# Side-chain changes in a minibinder against a DUF1493 family protein

An aspartate on a target helix stood out at this site: a leucine, an arginine and a tyrosine of the starting binder all converged on it. The target was a DUF1493 family protein from Bacteroidota, and the binder was a helical minibinder of 75 residues. All structures and binding effects described here were computed, and none was measured.

Target sequence: MEDLKFEMLISFIRGEIGEFHLEIKKDTLIEDELGVTGDDGIELICNYSKQFNVDITDFKFDKYFYPEPGIFNALKKTISPIRINDLYNGMINGKLL

Starting binder sequence: SIMDFLGPEEQKVMSKYLKRDLAKLLRLIKAYYESGRLSRKNYISLVKGAIRRYEAMGLTKEEIEKVIEKVKKEN

Modelled complex:
Amino acid sequence: MEDLKFEMLISFIRGEIGEFHLEIKKDTLIEDELGVTGDDGIELICNYSKQFNVDITDFKFDKYFYPEPGIFNALKKTISPIRINDLYNGMINGKLL
Amino acid sequence: SIMDFLGPEEQKVMSKYLKRDLAKLLRLIKAYYESGRLSRKNYISLVKGAIRRYEAMGLTKEEIEKVIEKVKKEN
């Protein structure tokens, strides 16, 4: 089990959002369950990349945090929300997609 | 936009806060781009997204352009 990387990620998330009591698991939704949206989401991903040396050059910021308005935006919300596990895998792979 | 439901004094206050928030975001994007942590494609996409979002919240294109120019000059 790779618990150390996961615990480091959780500690980072708690520090970024100021939440120390909420249960955070791999399936936790960053937007809907942690309340990290819009500008806060961009800041979180950028700080995460710096903290863990994760390549974010192919990450689709506009898909998750600055979506296109209208129908396209609604479709993005139903198909692929970002989770803690996505960030965890980014640390393992060295790249966030 | 929400601006359409505000009186003139409330519009001025909201515009002031939106401009401050936009400047903060643009500074973050610029700093990460200049340090090599954002690709040029991501930089352009994030700036375009910010323009769309803040215009939708009630800033005029002229106001947004002024904030962008201000942030550019801060180096």

That aspartate, target Asp39, lay beside a nonpolar surface formed by Ile42, Cys46, Phe61 and Tyr66. The binder met the site with its first two helices and the loop between them. Each step made a change to the template, meaning the best design so far, which at first was the starting binder.

1. Changing binder tyrosine 32 to isoleucine was expected to reduce affinity greatly. On the first helix, the tyrosine had rested against target Cys46 and hydrogen-bonded to Asn47, whereas the variant could not be placed reliably on the target. Isoleucine is shorter and has no hydroxyl, so it probably could fill neither role.

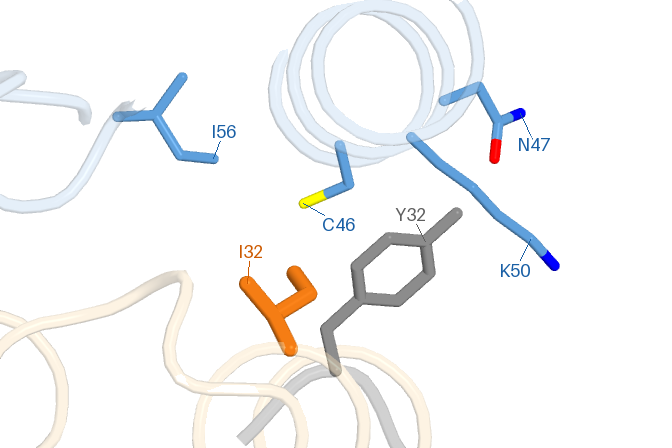
Tyrosine 32 to isoleucine, with the old side chain in gray, the new one in orange, and target Cys46, Asn47, Lys50 and Ile56 in blue. Here and below, any dashes link polar atoms that lie close in one sampled model; the text goes by what most predictions agree on, which may be fewer bonds.

2. With binder arginine 53 changed to isoleucine, predicted binding was far weaker. This second-helix arginine had formed a salt bridge with target Asp39 and lain against Tyr66. No dependable binding arrangement remained, suggesting that a nonpolar side chain could not stand in for the charged one.

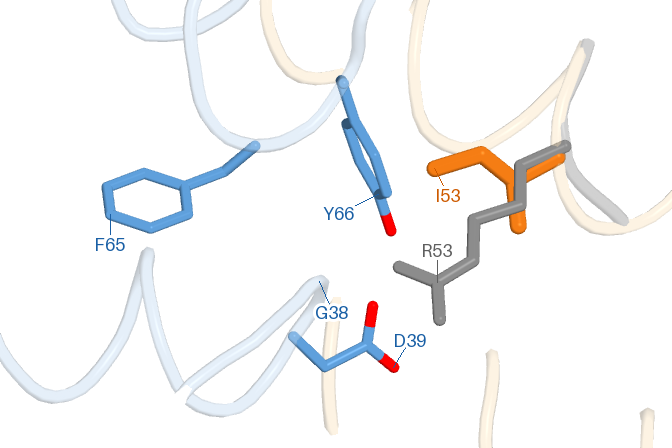
Arginine 53 to isoleucine, laid onto the template's pose, near target Asp39 and Tyr66.

3. Binder leucine 25 was changed to phenylalanine, and the modelled interface improved. On the first helix, leucine had touched target Asp39 and Ile42, while the new ring met Tyr66 instead. Binder Leu28 picked up contact with target Asp39, and binder Ser39 lost contact with target Thr57. The meeting of aromatic rings may have helped, and this variant became the template.

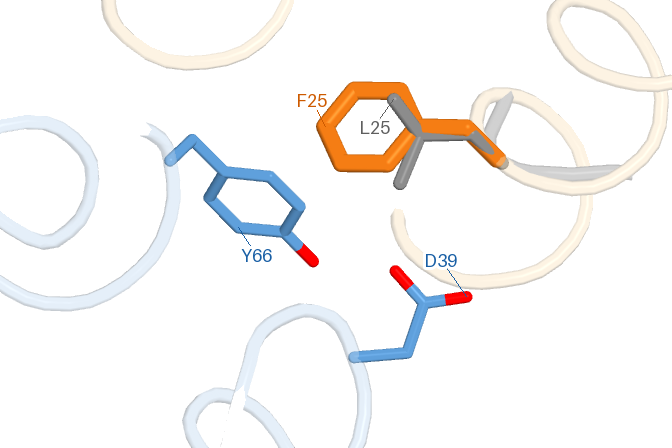
Leucine 25 to phenylalanine, with the old binder laid onto the new pose, near target Asp39 and Tyr66.

4. Changing binder lysine 41 to glutamate weakened predicted binding. In the new template, this second-helix lysine formed a salt bridge with target Asp58. Glutamate found no lasting partner, as might be expected of an acid facing another acid. Binder Ser39 regained contact with target Thr57, but the template kept its lysine.

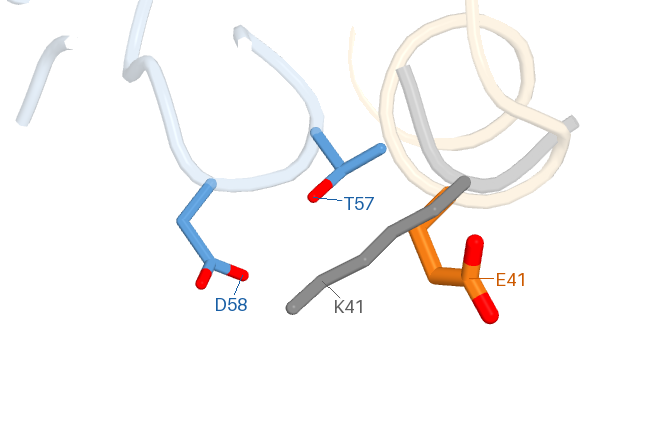
Lysine 41 to glutamate, near target Thr57 and Asp58.

5. When binder asparagine 42 was changed to serine, the modelled interface deteriorated sharply. From the second helix, asparagine had hydrogen-bonded to the backbone of target Ile56 and Thr57 and nestled against Thr57 and Phe61. The variant's placement was uncertain. Serine is also polar, but it was probably too short to reproduce the amide's bonds.

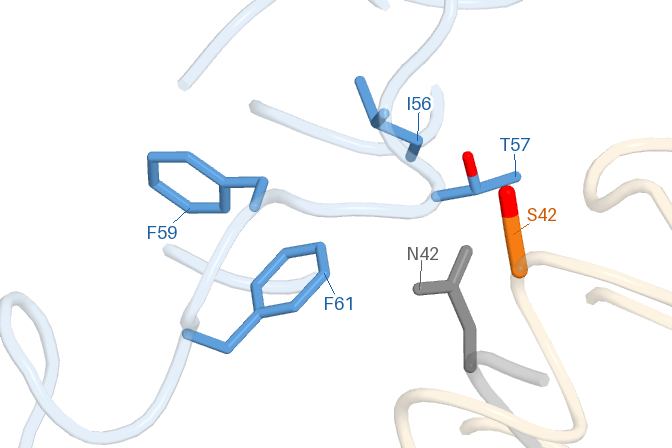
Asparagine 42 to serine, near target Ile56, Thr57, Phe59 and Phe61.

6. A change of binder glycine 49 to lysine made predicted binding much weaker. The glycine, on the second helix, had only grazed target Asp62. Lysine could in principle pair with that acid, yet no convincing complex emerged. There may have been too little room for a long side chain.

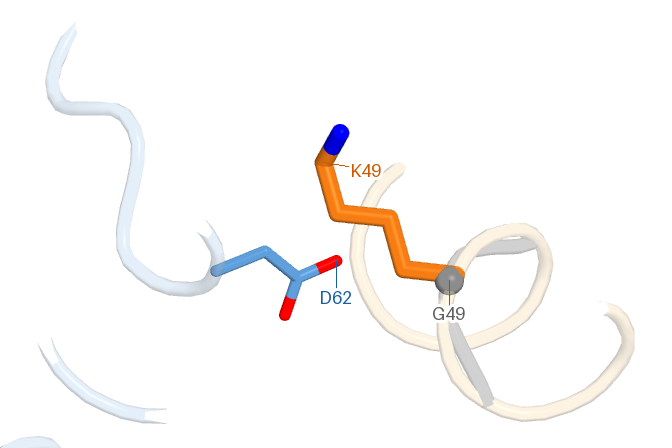
Glycine 49 to lysine, laid onto the template's pose, near target Asp62.

7. Changing binder leucine 28 to asparagine was expected to reduce affinity. This first-helix leucine had leaned on target Asp39 and Ile42. Asparagine hydrogen-bonded to Asp39 instead, and binder Tyr32 came into contact with target Ile42. The new bond apparently did not repay the lost nonpolar contact, perhaps because polar groups must shed water to pair.

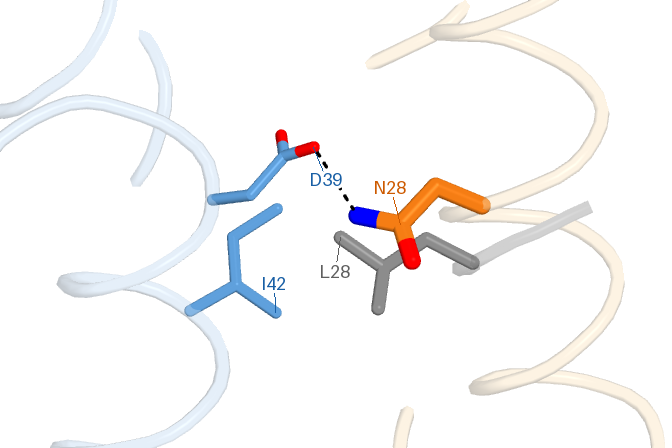
Leucine 28 to asparagine, near target Asp39 and Ile42.

8. Binder phenylalanine 25 was changed to isoleucine, and predicted binding was stronger. The binder shifted, and this position traded target Tyr66 for Asp39 and Ile42. Binder Leu28 left those two residues and reached target Cys46, while binder Tyr32 left target Glu43, touched Lys50 and hydrogen-bonded to Asn47. The original leucine had the same partners as isoleucine, so the advantage may have come from side-chain shape and the seating of the helix. This variant became the template.

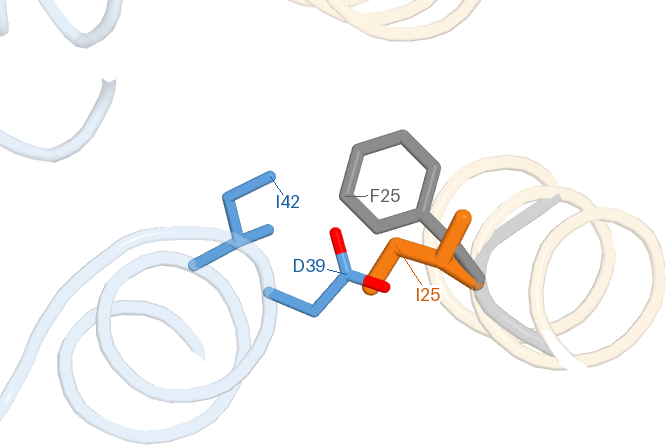
Phenylalanine 25 to isoleucine, with the old binder laid onto the new pose, near target Asp39 and Ile42.

9. After binder arginine 53 was changed to asparagine, the modelled interface deteriorated severely. Arginine's salt bridge to target Asp39 and its contact with Tyr66 gave way to a poorly defined complex. Asparagine can donate hydrogen bonds, but it is short and neutral, so polarity alone seemed insufficient.

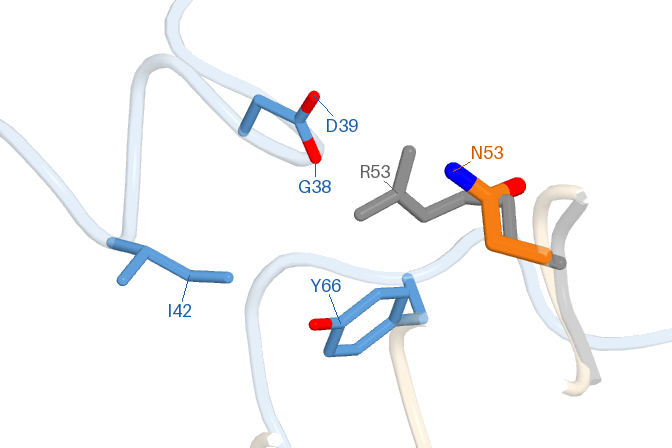
Arginine 53 to asparagine, laid onto the template's pose, near target Asp39, Ile42 and Tyr66.

10. Changing binder leucine 46 to tyrosine gave far weaker predicted binding. This second-helix leucine had sat against target Ile42 and Phe61, in the nonpolar part of the site. The variant had no reliable fit, possibly because a bulky ring with a polar tip could not be accommodated there.

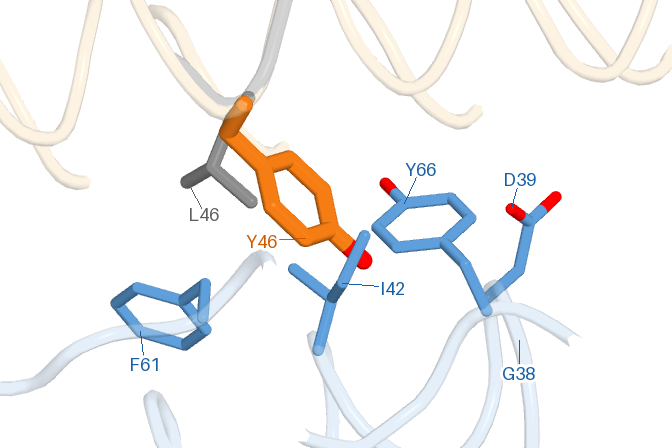
Leucine 46 to tyrosine, laid onto the template's pose, near target Ile42, Phe61 and Tyr66.

11. Changing binder leucine 46 to phenylalanine was also expected to reduce affinity greatly. Leucine's fit against target Ile42 and Phe61 had no trustworthy replacement. Since phenylalanine lacks tyrosine's hydroxyl, that group alone could not explain the previous step, and the bulk of the ring was the likelier difficulty.

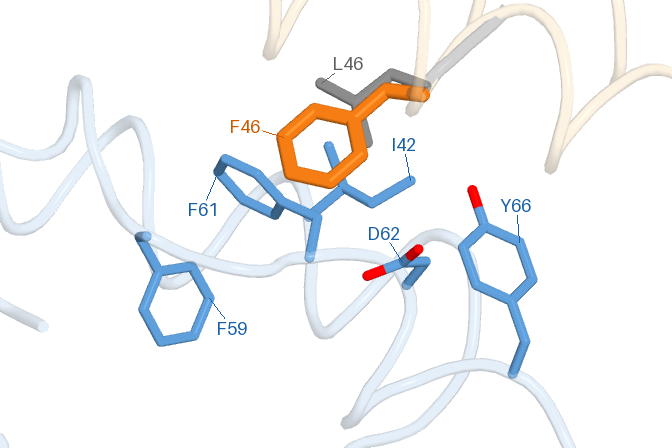
Leucine 46 to phenylalanine, laid onto the template's pose, near target Ile42, Phe61 and Tyr66.

12. With binder leucine 46 changed to valine, predicted binding was again much weaker. The binder's position became uncertain, perhaps because valine fell short of target Ile42 and Phe61. Valine also favors helices less than leucine does. A smaller side chain thus appeared no more acceptable than a larger one.

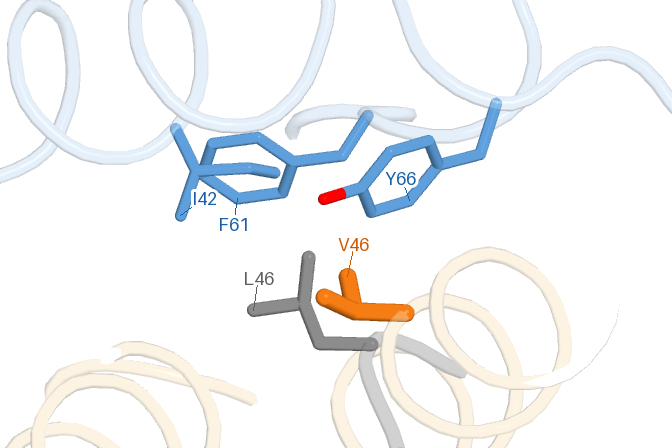
Leucine 46 to valine, near target Ile42, Phe61 and Tyr66.

13. Changing binder isoleucine 68 to valine left predicted binding essentially unchanged. This position lay on the third helix, and neither side chain kept up any contact with the target, which probably explains the tolerance. The template retained isoleucine.

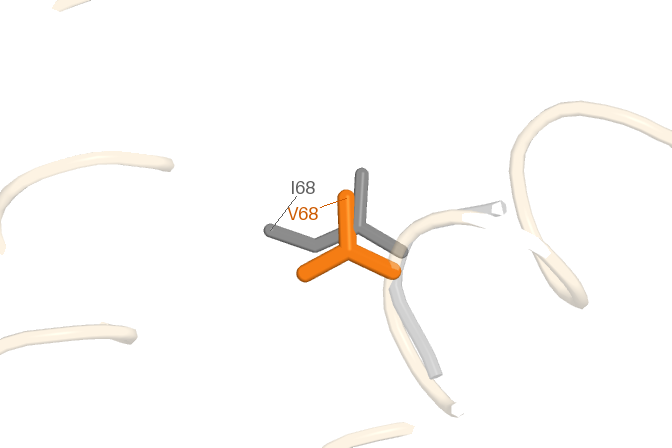
Isoleucine 68 to valine, with no target residue close enough to be drawn.

14. Binder asparagine 42 was changed to methionine, and the modelled interface deteriorated greatly. In this template, asparagine touched target Thr57 and Phe61 and hydrogen-bonded to the backbone of Phe59. Methionine has no amide to offer a backbone, which may be why the variant found no well-defined position.

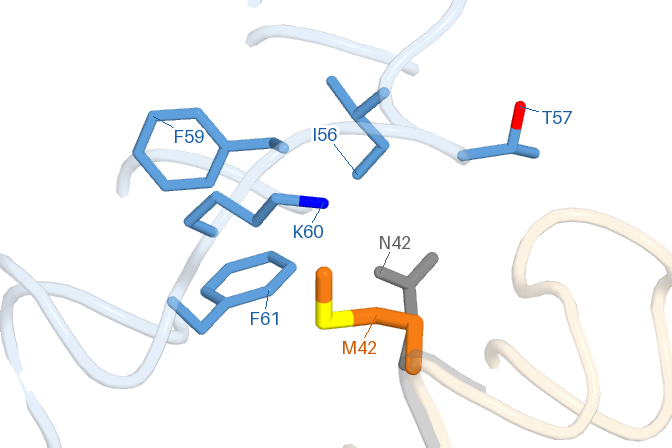
Asparagine 42 to methionine, laid onto the template's pose, near target Thr57, Phe59 and Phe61.

15. A change of binder leucine 46 to methionine made predicted binding far weaker. Methionine is nonpolar and close to leucine in volume, yet it gave no dependable fit against target Ile42 and Phe61. Together with the rings and valine, this suggested a need for leucine's particular branched shape.

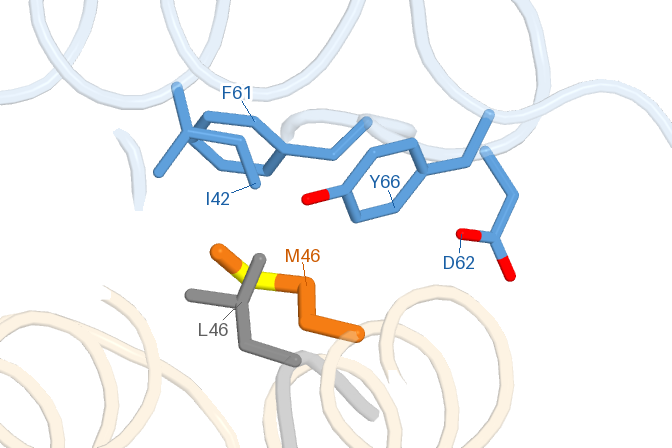
Leucine 46 to methionine, near target Ile42, Phe61, Asp62 and Tyr66.

16. Changing binder asparagine 42 to arginine was expected to reduce affinity sharply. Asparagine had fitted beside target Thr57, Phe59 and Phe61, but the arginine variant could not be positioned with any certainty. Arginine is rich in hydrogen-bond donors, so its result, alongside serine and methionine, implied that length mattered as well as bonding ability.

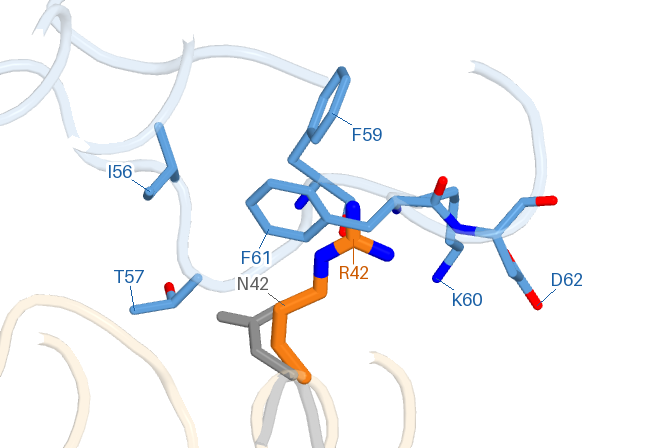
Asparagine 42 to arginine, laid onto the template's pose, near target Thr57, Phe59 and Phe61.

17. When binder arginine 53 was changed to glutamate, predicted binding was much weaker. An acid replaced the side chain that had paired with target Asp39 and rested on Tyr66, and no credible arrangement resulted. Repulsion may have contributed, but neutral replacements had also fared badly, pointing to the loss of arginine's positive charge and reach.

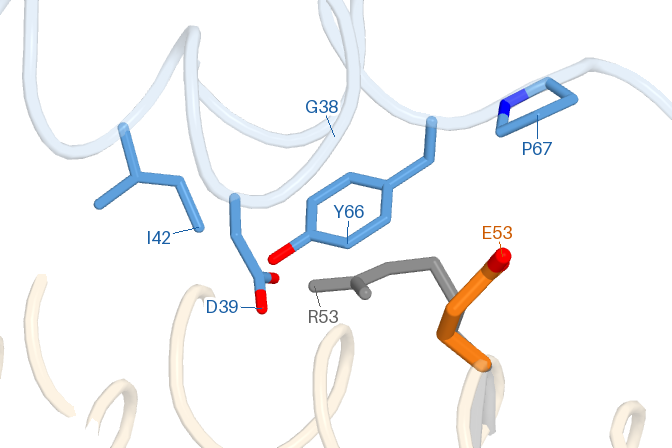
Arginine 53 to glutamate, laid onto the template's pose, near target Asp39 and Tyr66.

18. Changing binder aspartate 21 to methionine was expected to enhance affinity greatly. Both side chains, on the first helix, merely brushed target Asp39, and binder Ser39 and Asn42 lost their hydrogen bonds to the backbone of target Thr57 and Phe59, respectively. The contacts did not explain the gain, although removing a negative charge near target Asp39 may have eased repulsion. This variant became the template.

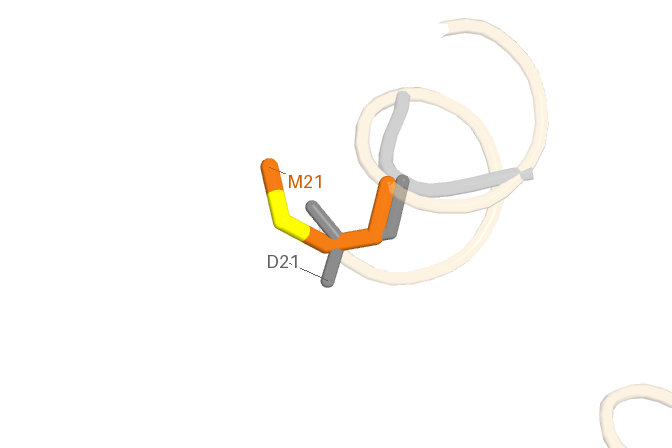
Aspartate 21 to methionine, with no target residue close enough to be drawn.

19. Binder isoleucine 25 was changed to asparagine, and the modelled interface deteriorated severely. Packing against target Asp39 and Ile42 gave way to hydrogen bonds with Asp39 and Tyr66. Elsewhere, binder Arg37 lost a hydrogen bond to target Ser49, binder Ala50 lost contact with target Tyr66, and binder Arg52 lost its bond to that tyrosine's backbone. As at binder position 28, polar bonds seemed a poor exchange for nonpolar packing.

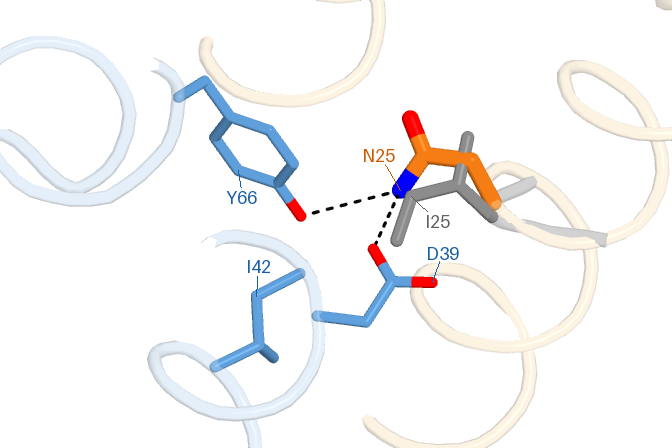
Isoleucine 25 to asparagine, with the old binder laid onto the new pose, near target Asp39, Ile42 and Tyr66.

The best design was the template from step 18, which differed from the start by aspartate 21 to methionine and leucine 25 to isoleucine. Its interface was modelled with confidence, and its predicted binding was far stronger than that of the starting binder.

Final binder sequence: SIMDFLGPEEQKVMSKYLKRMLAKILRLIKAYYESGRLSRKNYISLVKGAIRRYEAMGLTKEEIEKVIEKVKKEN

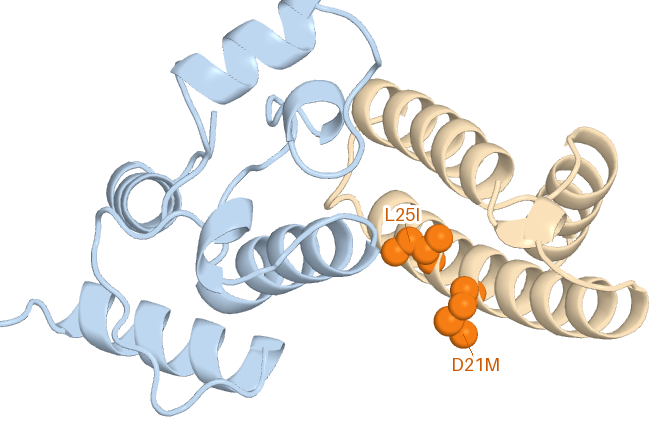
The final complex, with the target in pale blue, the binder in pale orange and the side chains that differ from the start as orange spheres.

Around target Asp39, the predictions favored a positive partner with nonpolar neighbors. Binder Arg53 supplied the salt bridge, isoleucine was the best residue tried at binder position 25, leucine was preferred to asparagine at 28, and methionine was much preferred to aspartate at 21. Elsewhere they favored binder Leu46 against target Ile42 and Phe61, the compact amide of binder Asn42 at the backbone around target Thr57, binder Tyr32 across target Cys46 and Asn47, and binder Lys41 opposite target Asp58. Binder Arg37, Leu38, Ser39, Ala50, Arg52 and Tyr54 also contacted the target in the final model, but their preferences were not tested.

The predictions argued against placing acids near target Asp39 or Asp58, and against trading first-helix packing for hydrogen bonds. They also disfavored a long side chain in place of binder Gly49 and every replacement tried for binder Asn42, Leu46 and Arg53, where size and shape appeared to matter along with chemistry.